# An antibody against a DNA-binding protein, change by change

Let us begin with a glutamate that sat just after two glycines, in a loop of our target, a DNA-binding protein. Around it lay a mixed surface of aromatic rings, acidic side chains and exposed backbone. All the structures and shifts in binding here were computed, not measured.

The target: MHSPLRRMRIAHNFTLSHVAQEIRIDPATLSRIERCEQVPSVELAERLAKFYGGEINELQILYPNRYQPEEQHSMNGYSES

The starting antibody Fv: VH: QVQLQESGPGLVKPSETLSLTCTVSGFNVSGANWHWVRQAPGKGLEWLGVIDINGRTRYNTPFTSRLTISVDTSKNQFSLKLSSVTAADTAVYYCAGQEYGGLSHWGQGTLVTVSS VL: EIVLTQSPDFQSVTPKEKVTITCRASQSLSFRLHWYQQKPDQSPKLLIKHISNLLSGIPSRFSGSGSGTDFTLTINSLEAEDAATYYCQQTQDFPPTFGQGTKLEIK

A model of the two together, with the target as the first chain:
Amino acid sequence: MHSPLRRMRIAHNFTLSHVAQEIRIDPATLSRIERCEQVPSVELAERLAKFYGGEINELQILYPNRYQPEEQHSMNGYSES
Amino acid sequence: QVQLQESGPGLVKPSETLSLTCTVSGFNVSGANWHWVRQAPGKGLEWLGVIDINGRTRYNTPFTSRLTISVDTSKNQFSLKLSSVTAADTAVYYCAGQEYGGLSHWGQGTLVTVSS
Amino acid sequence: EIVLTQSPDFQSVTPKEKVTITCRASQSLSFRLHWYQQKPDQSPKLLIKHISNLLSGIPSRFSGSGSGTDFTLTINSLEAEDAATYYCQQTQDFPPTFGQGTKLEIK
């Protein structure tokens, strides 16, 4: 499952290690959150949203199943429908 | 293909409100962070403010009392209002879309002259 | 707020030469430093995001580098179409700020 959080990191061309280092968490923890195998705390979701400059919000991080892959699109090609 | 187009009056009288609209084509206006940047004639770029995907706004410090950025989802547009303008507000105004850290998409810019 | 100071303000250059433009930040930047090109009478165009990441469609003669407070945009073999003003921008601290610009002209 490709969460909105995982798609955001890949679209920025960031590695897991880079993001984990910048927000000061274990890379394995970030991987599990991105694969929807672990739910982040509200505090961690807020730190992640701030790291991405508000391009993703806490709801997209906490409730990834509300945000289908077709709804997350770059300006380079995808539609919202 | 995403396109941004500024529109609005090119001449505004001192003390009045400068009002501009950016029309977004090929992308849902609710899906990105949208910025306004201006450039006085012969000068550099000045960041004005942003409206994010949550509808939250942040404004550059000198503009916090005069600037309003808003979104109209029904028209797929976002807008700038700058109140109490003076000659110092004469500039080319750009709307821009943020993609993954940078301002990747820009309108063509519109010159606004503040003159009596 | 973080001030970005570019050098030089202006440079007249010959095609095929290597051109280096610098951007110095008043505080250390981790990675949120971007470069824009603005040709005469055009809107700015994003060239490089996050110090060194070229956007799709940008010629490979452009590159970015740097760390800490010192950042560089390099044009390895200048083309006539590269005559423009170049801006760095930081997005690490609010408010985002631009450098004052570096204007390149063809000699």

Numbering ran sequentially along each chain, without an antibody scheme. At the start, the heavy chain met our glutamate, E55, its loop neighbours, the M8–H12 helix and the target's tail around M75. The light chain covered target H12, F14, H18, E22 and F51. Each mutant was built on the best design so far and compared with it.

## Heavy-chain N28->S

With heavy-chain N28->S, predicted binding was essentially unchanged. Neither side chain made a lasting target contact from this CDR-H1 position, and the asparagine stayed.

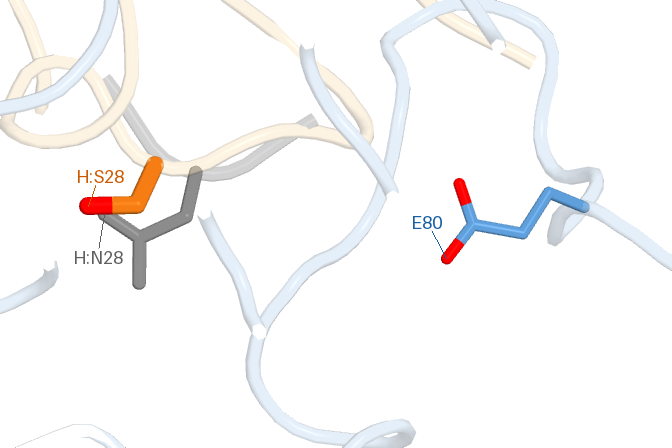
Heavy-chain N28->S with target E80, showing the old side chain in gray, the new in orange and the target in blue. These views use one predicted model apiece and draw its polar contacts as dashes; the text follows the consensus of the predictions, so the two can differ.

## Light-chain F31->Y

Light-chain F31->Y ranked lower. In CDR-L1, the phenylalanine had nestled among target F14, H18, E22 and F51, whereas the mutant could not be placed reliably. Perhaps that niche had no room for an added hydroxyl.

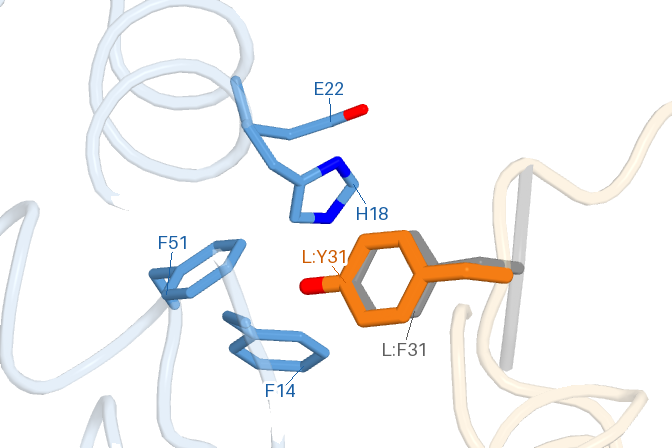
Light-chain F31->Y with target F14, H18, E22 and F51.

## Heavy-chain H105->N

Heavy-chain H105->N ranked about level and was not kept. Like the histidine, this CDR-H3 asparagine lay against target M75. It added a hydrogen bond to target N76 while heavy-chain E99 lost one to target S74, possibly an even trade.

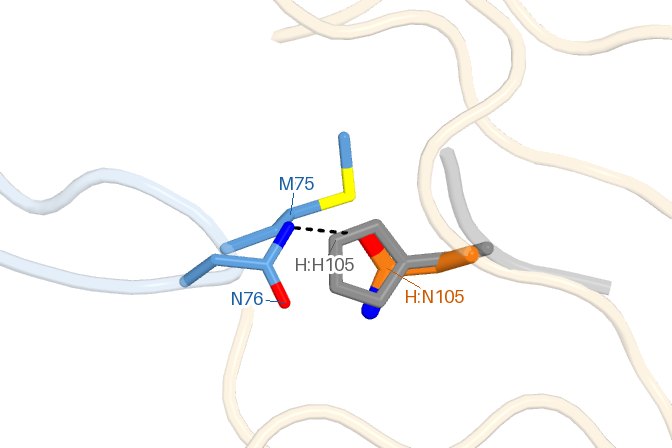
Heavy-chain H105->N with target M75 and N76.

## Heavy-chain G97->T

Computed binding went down with heavy-chain G97->T. The glycine, at the base of CDR-H3, had only grazed target M75, and the mutant's placement was uncertain. So slight a contact explained little, though a branched side chain may have disturbed the loop's shape.

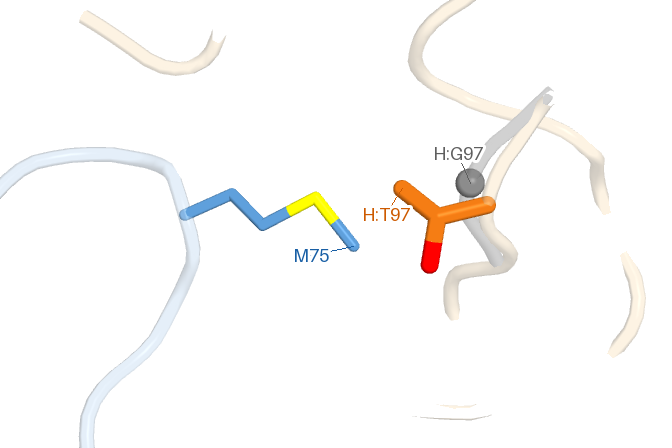
Heavy-chain G97->T, laid onto the earlier design's pose, with target M75.

## Heavy-chain Y100->S

Heavy-chain Y100->S left predicted binding about where it was, so tyrosine stayed. Its ring had reached from CDR-H3 to target M8, A11, H12 and S74. Serine still touched A11 and H12, gained a hydrogen bond to the A11 backbone, and kept the bonds from its own backbone to H12 and E55. Those may have made up for the missing ring.

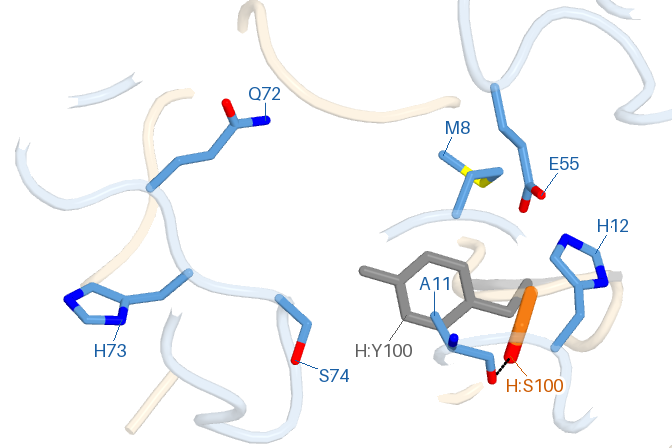
Heavy-chain Y100->S with target residues including M8, A11, H12, E55 and S74.

## Heavy-chain E99->Q

Computed binding went up with heavy-chain E99->Q, and the change was carried forward. This CDR-H3 glutamine still rested on target M75 and bonded to its backbone, but lacked the glutamate's hydrogen bonds to target S74 and N76. The contacts therefore did not explain the gain. One possibility was that shedding a negative charge helped near the target's E55.

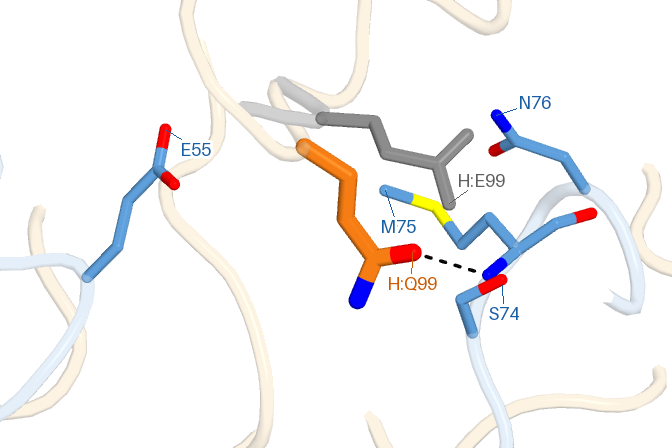
Heavy-chain E99->Q with target E55, S74, M75 and N76.

## Heavy-chain N33->Y

Heavy-chain N33->Y ranked far lower. The CDR-H1 asparagine had hydrogen-bonded to the backbone of target G53, and with tyrosine no dependable arrangement emerged. Glycines let a partner approach closely, so a bulky ring probably did not fit.

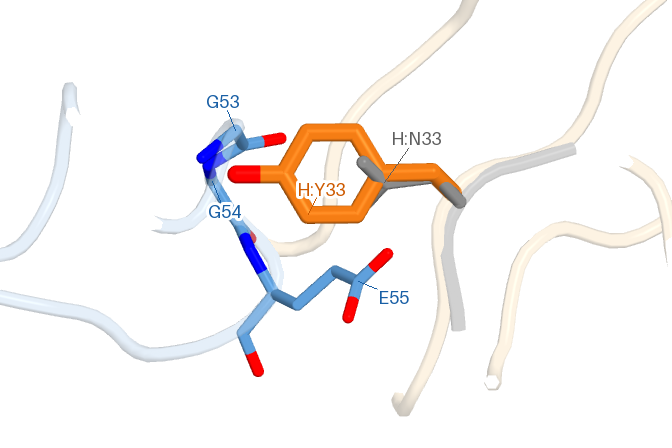
Heavy-chain N33->Y, laid onto the earlier design's pose, with target G53, G54 and E55.

## Heavy-chain I53->N / light-chain F31->Y

Predicted binding was sharply reduced by heavy-chain I53->N / light-chain F31->Y. The CDR-H2 isoleucine had leaned on target I56 and N57, and the phenylalanine on the patch around target F14 and F51. The mutant's position was unresolved. Light-chain F31->Y had already ranked lower alone; losing the isoleucine's nonpolar surface may have added to the cost, but that change was never isolated.

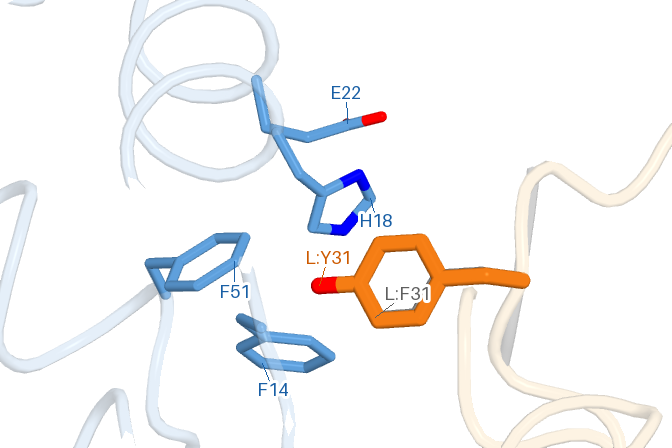
Light-chain F31->Y, laid onto the earlier design's pose, with target F14, H18, E22 and F51.

## Light-chain R32->Y

With light-chain R32->Y, computed binding went down steeply. This CDR-L1 arginine had both lain against target F51 and hydrogen-bonded to its backbone. The mutant gave no trustworthy complex, and a rigid ring presumably could not copy that long, flexible reach.

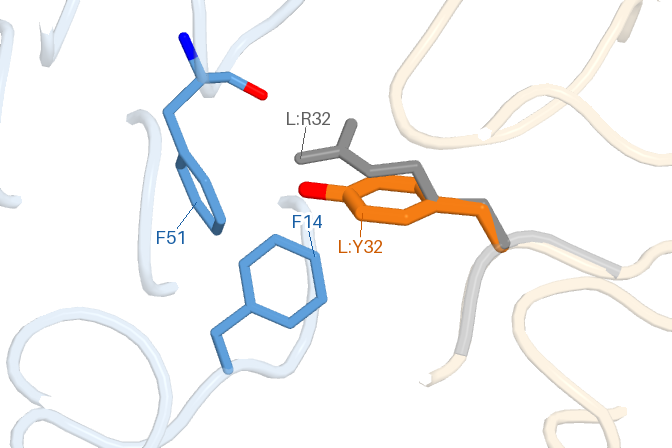
Light-chain R32->Y, laid onto the earlier design's pose, with target F14 and F51.

## Heavy-chain N54->S

Heavy-chain N54->S ranked far higher and joined heavy-chain Q99 in the best design so far. Both asparagine and serine hydrogen-bonded from CDR-H2 to target N57. Elsewhere, heavy-chain H105 lost a bond to the target's M75 backbone, and light-chain H50 lost touch with target H12. These contacts did not account for so large a gain, although the shorter serine may have let the loop sit more comfortably.

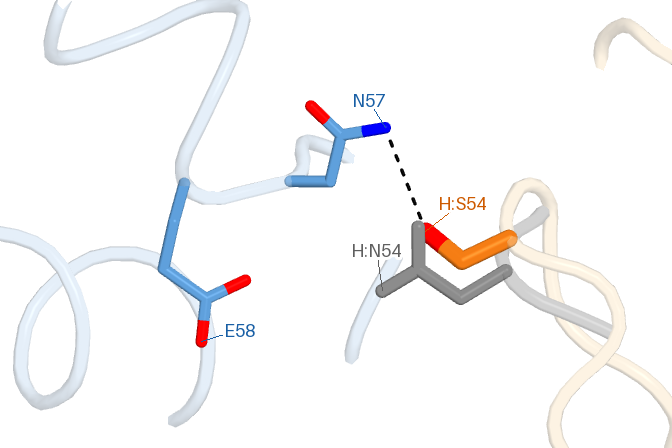
Heavy-chain N54->S with target N57 and E58.

## Heavy-chain Y100->T

Heavy-chain Y100->T greatly reduced predicted binding. Tyrosine had covered target M8, A11 and H12, with its backbone bonded to E55, while the threonine mutant could not be positioned with confidence. Remember that serine had been tolerated here, so ring loss alone was a poor explanation. Threonine's branching may have strained the loop, or the ring may have mattered more after the intervening changes.

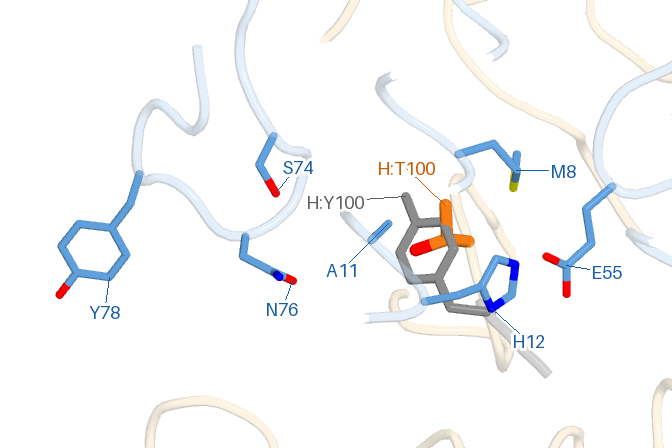
Heavy-chain Y100->T with target residues including M8, A11, H12 and E55.

## Heavy-chain R56->K

Computed binding held steady with heavy-chain R56->K, and arginine was retained. Its salt bridge from CDR-H2 to target E58 disappeared, and lysine found no stable partner. That bridge apparently contributed little, as is common for exposed charge pairs.

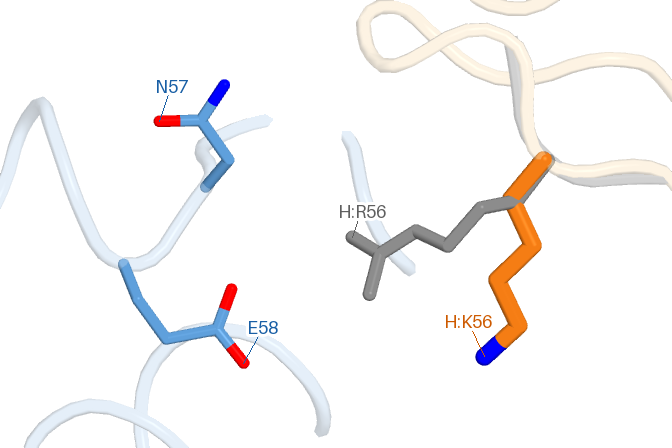
Heavy-chain R56->K with target N57 and E58.

## Light-chain H50->F / N53->Q

Predicted binding improved with light-chain H50->F / N53->Q, and both CDR-L2 changes were carried forward. Where histidine had touched only target F14, phenylalanine met H12 as well. Glutamine, one carbon longer than the unengaged asparagine, formed a hydrogen bond to the target's H12 backbone. Better ring packing, longer reach or both could have been responsible.

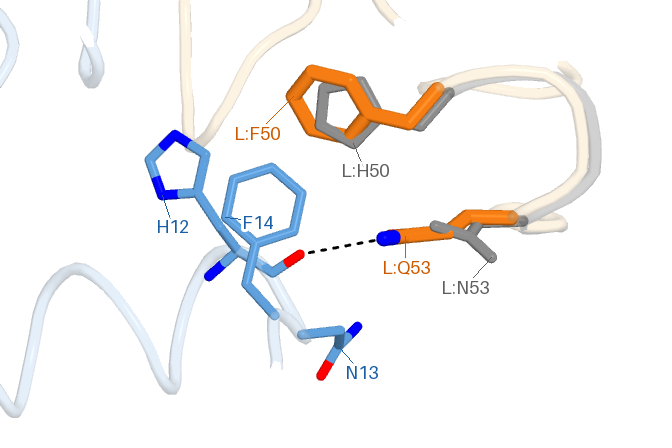
Light-chain H50->F / N53->Q with target H12, N13 and F14.

## Heavy-chain Y100->H / light-chain F31->S

The mutant carrying heavy-chain Y100->H / light-chain F31->S ranked far lower. Tyrosine had lain along the target's M8–H12 helix, and phenylalanine among target F14, H18, E22 and F51. No convincing pose remained. Serine probably left that second patch unfilled, but the two effects could not be separated.

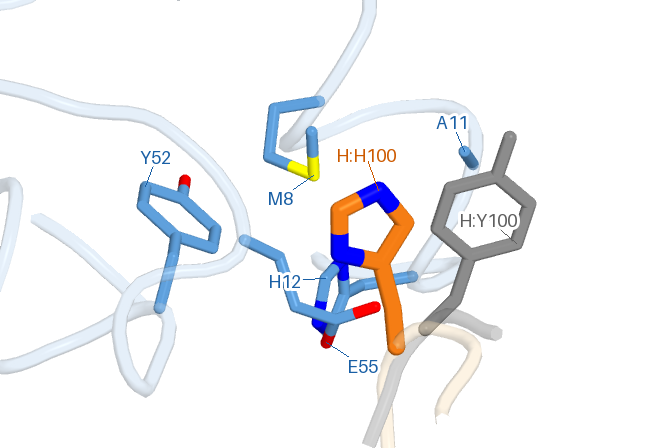
Heavy-chain Y100->H, laid onto the earlier design's pose, with target M8, A11, H12, Y52 and E55.

## Heavy-chain N33->Q / R56->K

Heavy-chain N33->Q / R56->K sent computed binding down. Glutamine kept the bond to the target's G53 backbone but rested on G54 instead of E55. Heavy-chain I53 also lost contact with target E55, and the salt bridge to target E58 went. Since the lysine alone had been neutral in an earlier design, suspicion fell on the longer glutamine.

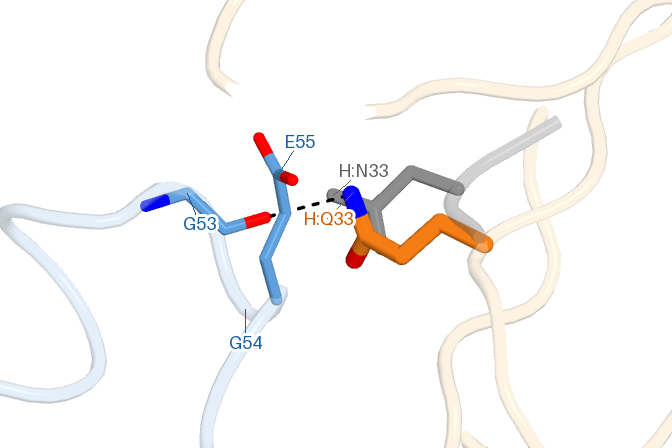
Heavy-chain N33->Q with target G53, G54 and E55.

## Heavy-chain N33->K

Predicted binding was reduced with heavy-chain N33->K. Lysine, too, bonded to the target's G53 backbone while losing contact with E55. Light-chain Q53 gained a bond to the target's N13 backbone, but heavy-chain S54 and R56 let go of target N57 and E58, and light-chain R32 no longer lay against target F51. The long side chain may have nudged the whole interface.

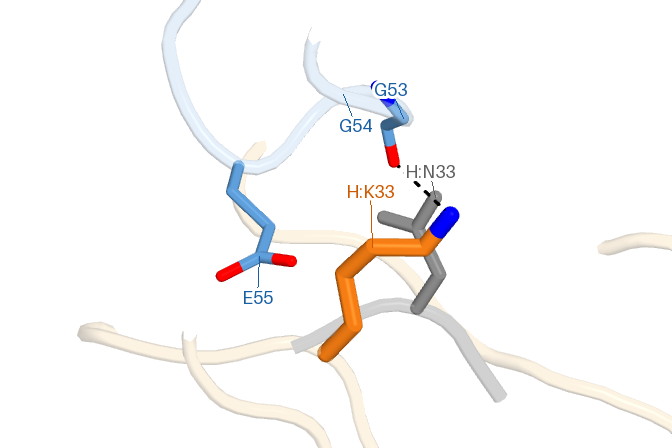
Heavy-chain N33->K with target G53, G54 and E55.

## Heavy-chain N33->T

Heavy-chain N33->T ranked about the same, so asparagine remained. Threonine bonded to the backbone of target G54 instead of G53, and heavy-chain I53 gained a backbone-to-backbone bond with that same G54. Set beside tyrosine, glutamine and lysine, this suggested that compact polar side chains suited the position.

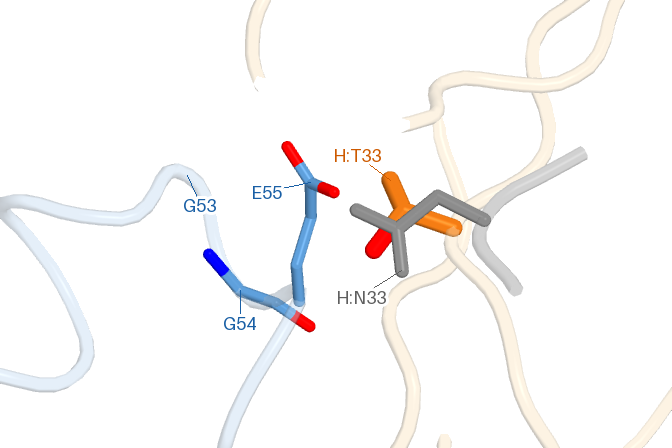
Heavy-chain N33->T with target G53, G54 and E55.

## Heavy-chain N54->S / E99->Q with light-chain H50->F / N53->Q

The best design overall combined heavy-chain N54->S / E99->Q with light-chain H50->F / N53->Q. It ranked far higher than the start, and its interface was predicted with confidence.

Its sequence: VH: QVQLQESGPGLVKPSETLSLTCTVSGFNVSGANWHWVRQAPGKGLEWLGVIDISGRTRYNTPFTSRLTISVDTSKNQFSLKLSSVTAADTAVYYCAGQQYGGLSHWGQGTLVTVSS VL: EIVLTQSPDFQSVTPKEKVTITCRASQSLSFRLHWYQQKPDQSPKLLIKFISQLLSGIPSRFSGSGSGTDFTLTINSLEAEDAATYYCQQTQDFPPTFGQGTKLEIK

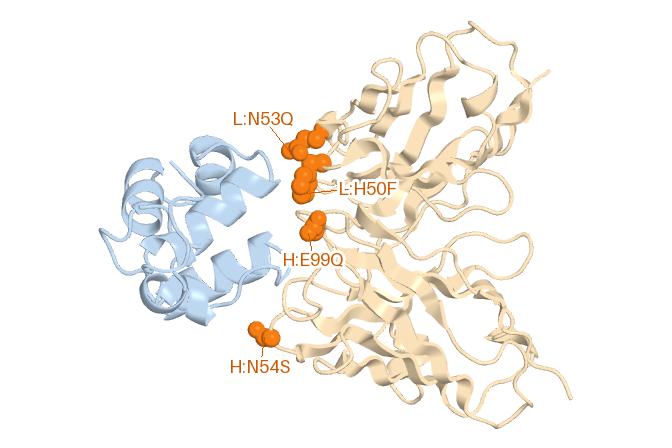
The whole final complex, with the target pale blue, the binder pale orange and side chains that differ from the start as orange spheres.

## What this target wanted from a binder

Along the target's G53–N57 loop, the predictions favored compact hydrogen-bonding side chains: asparagine or threonine at heavy-chain 33 and serine at heavy-chain 54, beside the nonpolar heavy-chain I53. Our glutamate, target E55, was held by heavy-chain Q98 and the backbones of heavy-chain Y100 and G101. Neutral glutamine was preferred to glutamate at heavy-chain 99, although the final interface included neither that residue nor the target's tail.

On the patch around target F14 and F51, they favored phenylalanine at light-chain 31 and arginine at light-chain 32. Next to target H12, they preferred the pairing of light-chain F50 and Q53. The salt bridge to target E58 appeared dispensable.

What they argued against was a long or bulky residue at heavy-chain 33, threonine at heavy-chain 97 or 100, and tyrosine at light-chain 31 or 32.